A protein surface that mixes nonpolar and polar groups poses a chemical problem: a binder must shield the first from water without stranding the second. The site considered here, on a MoaD/ThiS family protein from Bacillota, combined largely hydrophobic strands with adjoining loops and helices bearing arginine and histidine.

Target sequence: MVRVLFFAGIREITRAKETRVAAGSVEELLRELAARYGPKFQSAVYGPDGLSREAILILNGRHLAHLPDGLKTKLVPGDTVSIFPLVAGG

The starting point was a 90-residue minibinder: DNPGPYVEFLDENLHEDPVEVLKTFAQGLEGDLKAEAERLIKRLEEKVDEMSSEKARRMATMIANFMIFKPQTPETMRKALSLVRELLNQ

Structure prediction before any mutation:
């Protein structure tokens, strides 16, 4: 199981501080979360071209944008994924 | 270059989990930096119940902004831990 932490406005959508998901990749994890939490979560995380620019994923303390495989990054049991919203200024 | 400890990104509601945010940050560290982070986590756990909601939010926001917006280099990570230490010493 992968531990998923929800922060800020994401927590408002899920009404949960954390959850656990069996997933082998980040994209599989996001699909499971979207199915679990519904359209508001889907809108917060996905954009027209894949992952929304309004969503920040941190895998084991590392920003997903810095990982070469992106959404295809593999996950193993014990991994932690943290999901933050990006709130644009101005 | 860094305009201050209060960054525009994070939702005002992040304040309740500086311990979890610091633990998440520490997962991406290695060696001496990880050891320092774990010592700071223990100090934070001892003080968090006495910490004002505003100070907790400032700390959580500051750490999260390092993970999201700064290069994940030893220099940047060391700077983040230095600021955590300063906030804990207040």

Every structure and every effect on binding came from a predictive model, and none was measured. Each design was made from, and compared with, the best so far, called the reference. Edited positions always belong to the binder.

## Design 1: position 24

Thr24, in the first helix, only grazed target Leu5, Ile58, Asn60, Gly61 and Ser82. The edit Thr24 to Ile improved predicted binding and was kept. Ile24 packed against target Leu5, although binder Val21 lost target Phe7. Replacing a hydroxyl with hydrocarbon probably suited this nonpolar strand.

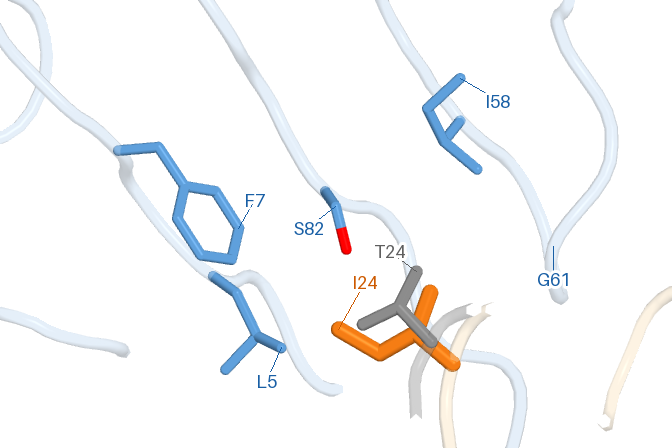
Thr24 to Ile near target Leu5, Phe7, Ile58, Gly61 and Ser82, with the old side chain gray, the new one orange and target residues blue. Only one of the repeated predictions is pictured each time, with dashes for its possible hydrogen bonds; the text goes by what most predictions agree on, which may be fewer bonds.

## Design 2: positions 13, 24 and 28

The edits were Asn13 to Gly, Ile24 to Thr and Gly28 to Arg. Asn13 had no steady partner, Ile24 rested on target Leu5, and Gly28 formed a backbone hydrogen bond with target Asn60. The model found this design far less likely to bind and could not place it confidently. Undoing Ile24 presumably hurt, and arginine may have crowded the close backbone approach.

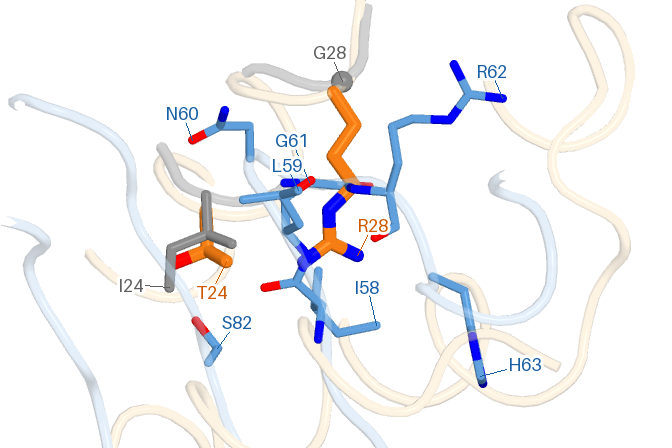
Ile24 to Thr and Gly28 to Arg, overlaid on the reference pose near target Ile58 through His63 and Ser82.

## Design 3: positions 3 and 70

Two loop residues changed, Pro3 to Ser and Lys70 to Gly. Pro3 lacked a steady contact, and Lys70 brushed target His66. Predicted binding improved, making this the reference. Neither position gained a partner, but the binder shifted: its Glu20 reached target Leu5, Leu14 and Glu16 left target Phe7, and Glu16 lost its salt bridge to target Arg11. These contacts did not explain the gain.

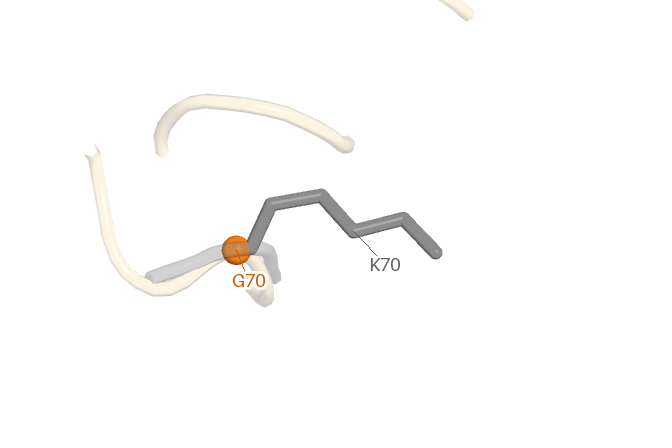
Lys70 to Gly, with no target residue close enough to draw.

## Design 4: positions 10 and 12

Leu10 to Phe and Glu12 to Lys altered loop residues without steady target contacts. The pair was expected to reduce affinity and was dropped. In a shifted pose, Phe10 met target Arg15 and binder Phe25 replaced Met67 against target Ile58, while binder Glu20 lost target Arg3 and Leu5. The new aromatic contacts apparently did not repay the losses.

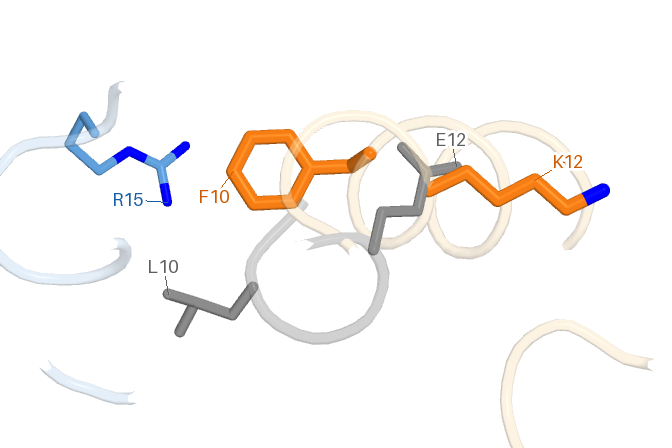
Leu10 to Phe and Glu12 to Lys with target Arg15, the old binder overlaid on the new pose.

## Design 5: positions 20, 27 and 68

This design combined Glu20 to Phe, Gln27 to Arg and Ile68 to Val. On the target, Glu20 had paired with Arg3 and touched Leu5, Gln27 had packed on Asn60 and hydrogen-bonded to Thr80, and Ile68 had covered Ile56 and Phe84. Predicted binding was greatly reduced, and no reliable pose emerged. Shortening Ile68 may have loosened the packing, but three interface positions had changed at once.

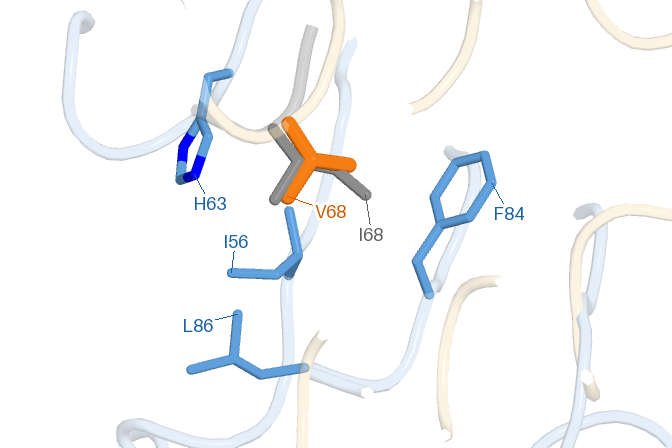
Ile68 to Val, overlaid on the reference pose near target Ile56, His63, Phe84 and Leu86.

## Design 6: positions 20 and 64

Glu20 to Tyr replaced the partner of target Arg3 and Leu5, while Ala64 to Ile enlarged a third-helix residue lying on target Phe84. Together they were expected to hurt severely. Tyr20 packed on target Leu5 and Phe7, and Ile64 stayed on Phe84, but the binder moved. Either larger side chain may have been too bulky.

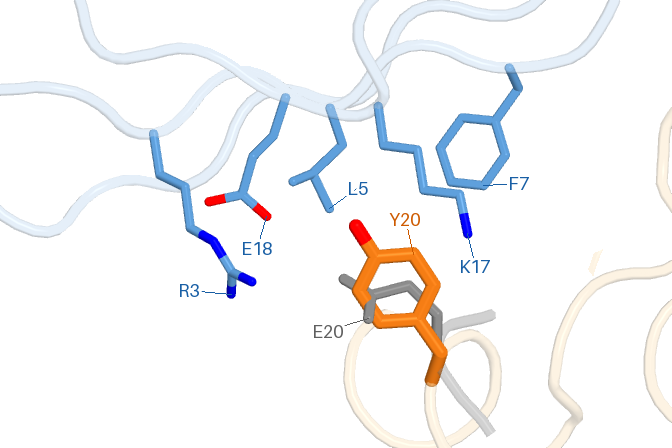
Glu20 to Tyr near target Arg3, Leu5, Phe7, Lys17 and Glu18.

## Design 7: positions 20, 21 and 27

The first helix received Glu20 to Leu, Val21 to Ile and Gln27 to Met. Their target partners had been Arg3 and Leu5 for Glu20, Phe7 for Val21, and Asn60 and Thr80 for Gln27. The set was expected to enhance affinity and was carried forward.

Leu20 now lay on target Phe7, Ile21 spanned Phe7 and Phe84, and Met27 packed on Asn60 and Thr80. Binder Leu14 also reached both target rings, and binder Phe9 met target Val87. Broader nonpolar burial probably outweighed the lost salt bridge and hydrogen bond, though no edit could be credited alone.

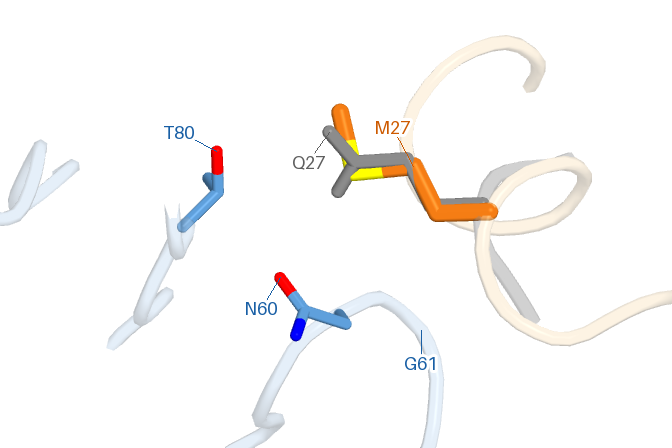
Gln27 to Met near target Asn60, Gly61 and Thr80.

## Design 8: positions 13 and 81

Asn13 to Glu changed a loop residue that skimmed target Ala8, and Leu81 to Phe a fourth-helix residue with no steady partner. By the model, binding became less likely. Neither new residue engaged the target. The pose shifted, bringing binder Pro5, Tyr6 and Val7 against the target while Phe9 and Leu14 lost their packing, apparently a poor exchange.

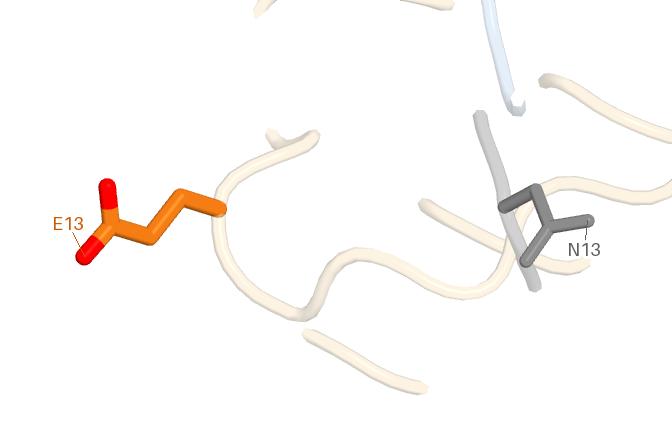
Asn13 to Glu, the old binder overlaid on the new pose, with no target residue near enough to draw.

## Design 9: positions 28 and 72

Gly28 to Ser was paired with Gln72 to Met. Gly28 had bonded to the backbone of target Asn60, while Gln72 had hydrogen-bonded with target Gly61, Arg62 and His63 and packed on Arg62 and His66. Predicted binding fell sharply. Ser28 kept the backbone bond and touched target Gly61, but Met72 made only glancing contacts. Losing the glutamine amide, which suited this polar loop, was the likelier cause.

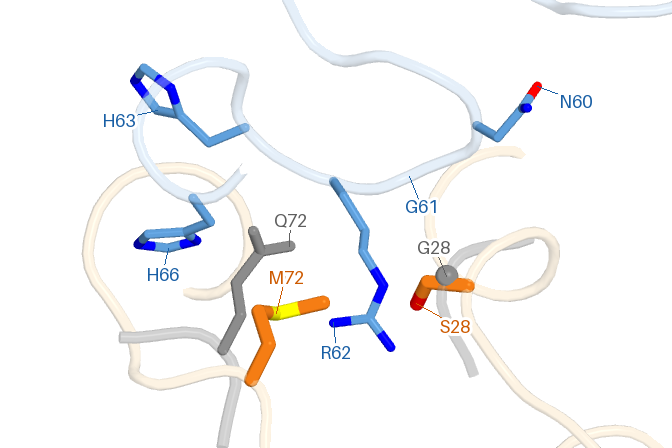
Gln72 to Met and Gly28 to Ser near target Asn60 through His63 and His66.

## Design 10: positions 21 and 72

Ile21 to Gln changed the residue covering target Phe7 and Phe84, and Gln72 to Asp the one bonded to the target's Gly61–His63 loop. A large loss of affinity was predicted. Gln21 scarcely reached the rings, and binder Phe9 left target Val87. Asp72 formed a salt bridge with target Arg62 but lost the backbone bonds, probably because a short carboxylate could not donate them as the amide had.

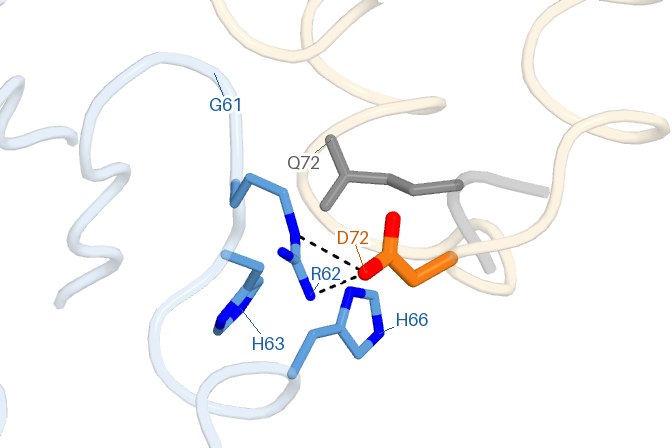
Gln72 to Asp near target Gly61, Arg62, His63 and His66.

## Design 11: positions 16 and 67

The edits were Glu16 to Lys and Met67 to His. In the reference, Glu16 touched target Phe7 and again paired with target Arg11, while Met67 lay on target Ile58. The design was much less likely to bind, by the model, and its placement was uncertain. Lysine could have repelled Arg11, and histidine was plausibly too polar for Ile58.

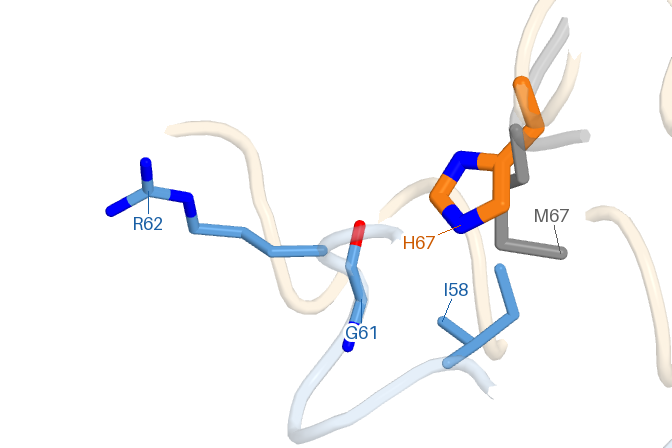
Met67 to His, with target Ile58, Gly61 and Arg62.

## Design 12: positions 13 and 69

Asn13 to Glu, beside target Ala8, was now combined with Phe69 to Leu, at a third-helix position packed on target Leu86. This was expected to help and became the reference. Glu13 found no steady partner and Leu69 only brushed Leu86, so the contacts left the gain unexplained. Because Glu13 also appeared in design 8, the accompanying edits probably accounted for the opposite outcomes.

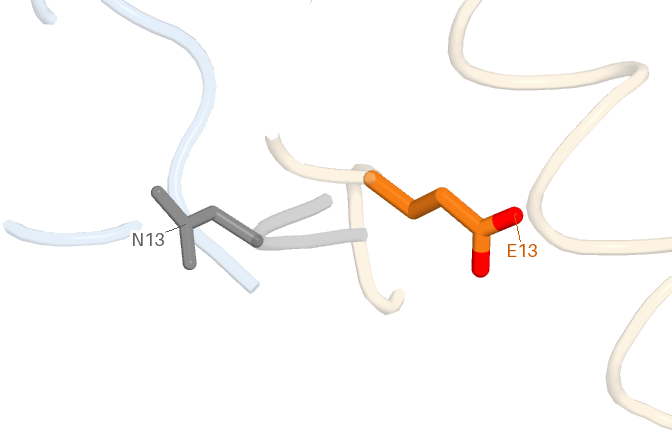
Asn13 to Glu, the old binder overlaid on the new pose, with no target residue within drawing range.

## Design 13: positions 29 and 61

Neither residue changed by Leu29 to Glu and Thr61 to Lys had steadily touched the target. Predicted binding was reduced. Glu29 formed a salt bridge with target Arg62, and in a shifted pose binder Gly28 and Gln72 gained hydrogen bonds to target Arg62 and His66, respectively. Lys61 stayed unpartnered. The added polar contacts may not have repaid the cost of shedding water.

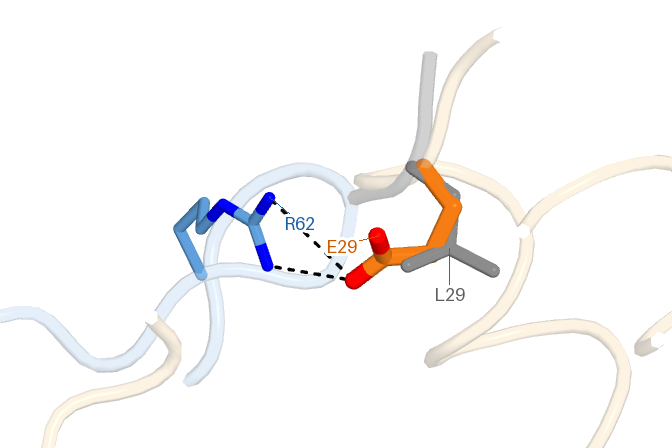
Leu29 to Glu beside target Arg62.

## Design 14: positions 11, 54 and 59

Asp11 to Glu, Glu54 to Ser and Met59 to Gln all involved residues without steady target partners. The model predicted a steep drop in affinity. The replacements made no steady contact either, but the pose changed. Binder Ile24 and Phe25 gained packing, whereas Met67 lost target Ile58, Ile68 lost target Ile56, and Gln72 lost its bond to target Gly61. The edits may have indirectly unsettled the third helix.

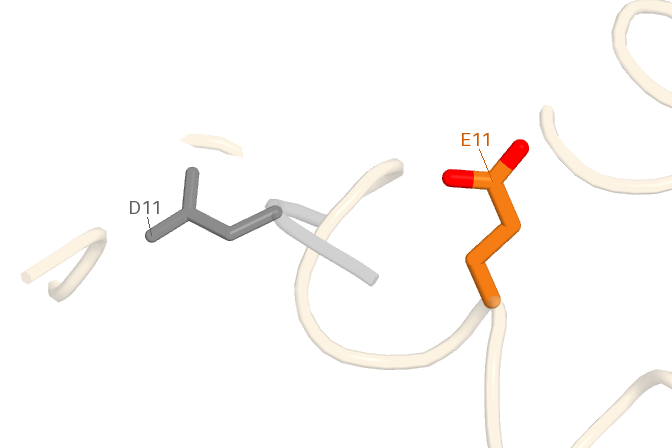
Asp11 to Glu, the old binder overlaid on the new pose, with no target residue near enough to show.

## Design 15: positions 55 and 72

Lys55 to Ser, at a position lacking steady contacts, accompanied Gln72 to Ser. The glutamine had bonded to the backbone of target Gly61 and His63 and packed on Arg62 and His66. Predicted binding was strongly reduced. The binder moved, and Ser72 retained only target His66, probably being too short to reach the loop backbone.

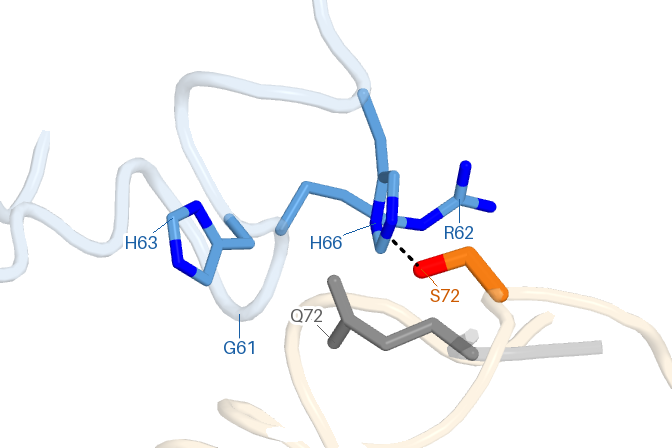
Gln72 to Ser near target Gly61, Arg62, His63 and His66.

## Design 16: positions 1 and 72

Gln72 to Ser, replacing the same loop-bonding residue, was next joined by Asp1 to Ser at the unengaged terminus. This pair was expected to hurt, though less than the preceding one. Ser72 hydrogen-bonded to target His66. As the pose shifted, binder Tyr6 and Val7 gained target Val87 and Phe84, perhaps offsetting some damage, while Glu16 and Met67 lost packing. Both serine designs pointed to a need for glutamine's reach.

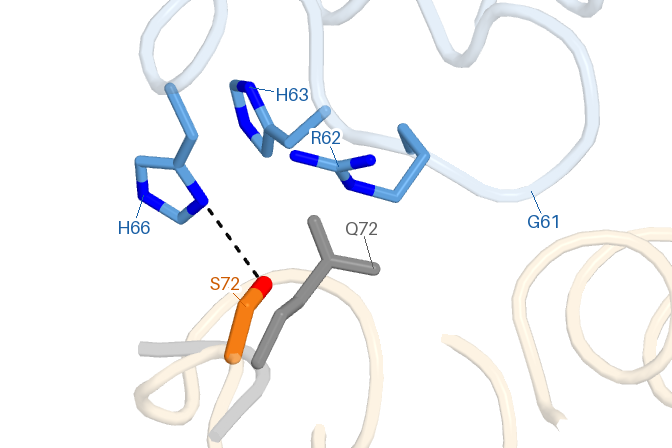
Gln72 to Ser in this design, with target Gly61, Arg62, His63 and His66.

## Design 17: position 21

Ile21, which bridged target Phe7 and Phe84, underwent the single edit Ile21 to Trp. The model judged binding far less likely. Trp21 kept only Phe84 and the binder shifted, its Glu16 leaving target Phe7 and its Ile24 leaving target Leu5, although Ile68 gained target His63. The indole was probably too large for the space.

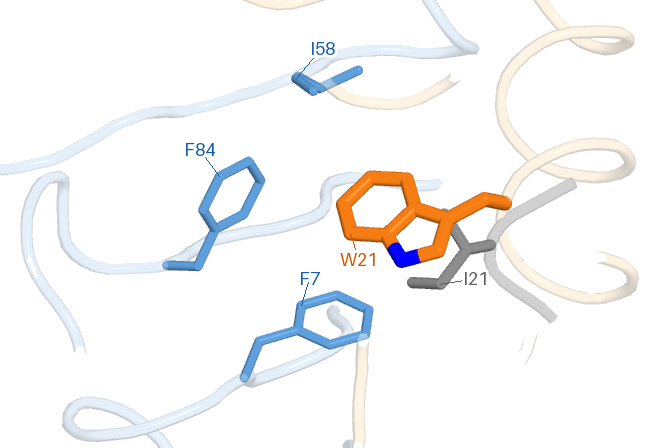
Ile21 to Trp near target Phe7, Ile58 and Phe84.

## What the predictions favored

Design 12 was the best overall, with a confidently modelled interface and greatly improved predicted binding over the start. It carried the edits of designs 1, 3, 7 and 12.

Final sequence: DNSGPYVEFLDEELHEDPVLILKIFAMGLEGDLKAEAERLIKRLEEKVDEMSSEKARRMATMIANFMILGPQTPETMRKALSLVRELLNQ

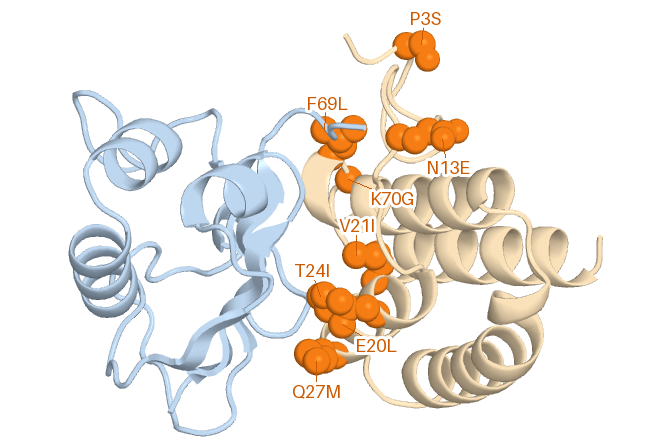
The final complex, with the target pale blue, the binder pale orange and side chains that differ from the start as orange spheres.

The predictions favored medium-sized aliphatic side chains over the target's strands. Binder Leu20, Ile21 and Ile24 covered target Leu5, Phe7 and Phe84, Met27 lay on target Asn60 and Thr80, and Met67 and Ile68 covered target Ile56, Ile58 and Phe84. Among these, only Ile24 was introduced alone.

At the rim, the model favored keeping an acid at binder position 16 for target Arg11, glycine at 28 for the backbone approach to target Asn60, and glutamine at 72 for the backbone of target Gly61 and His63. These preferences were inferred from combined edits, although every design that replaced Gln72 fared worse.

The predictions argued against tryptophan at position 21 and, less directly, against a polar residue there, aromatic rings at 20, and added salt bridges to target Arg62 as a substitute for close packing and backbone hydrogen bonds.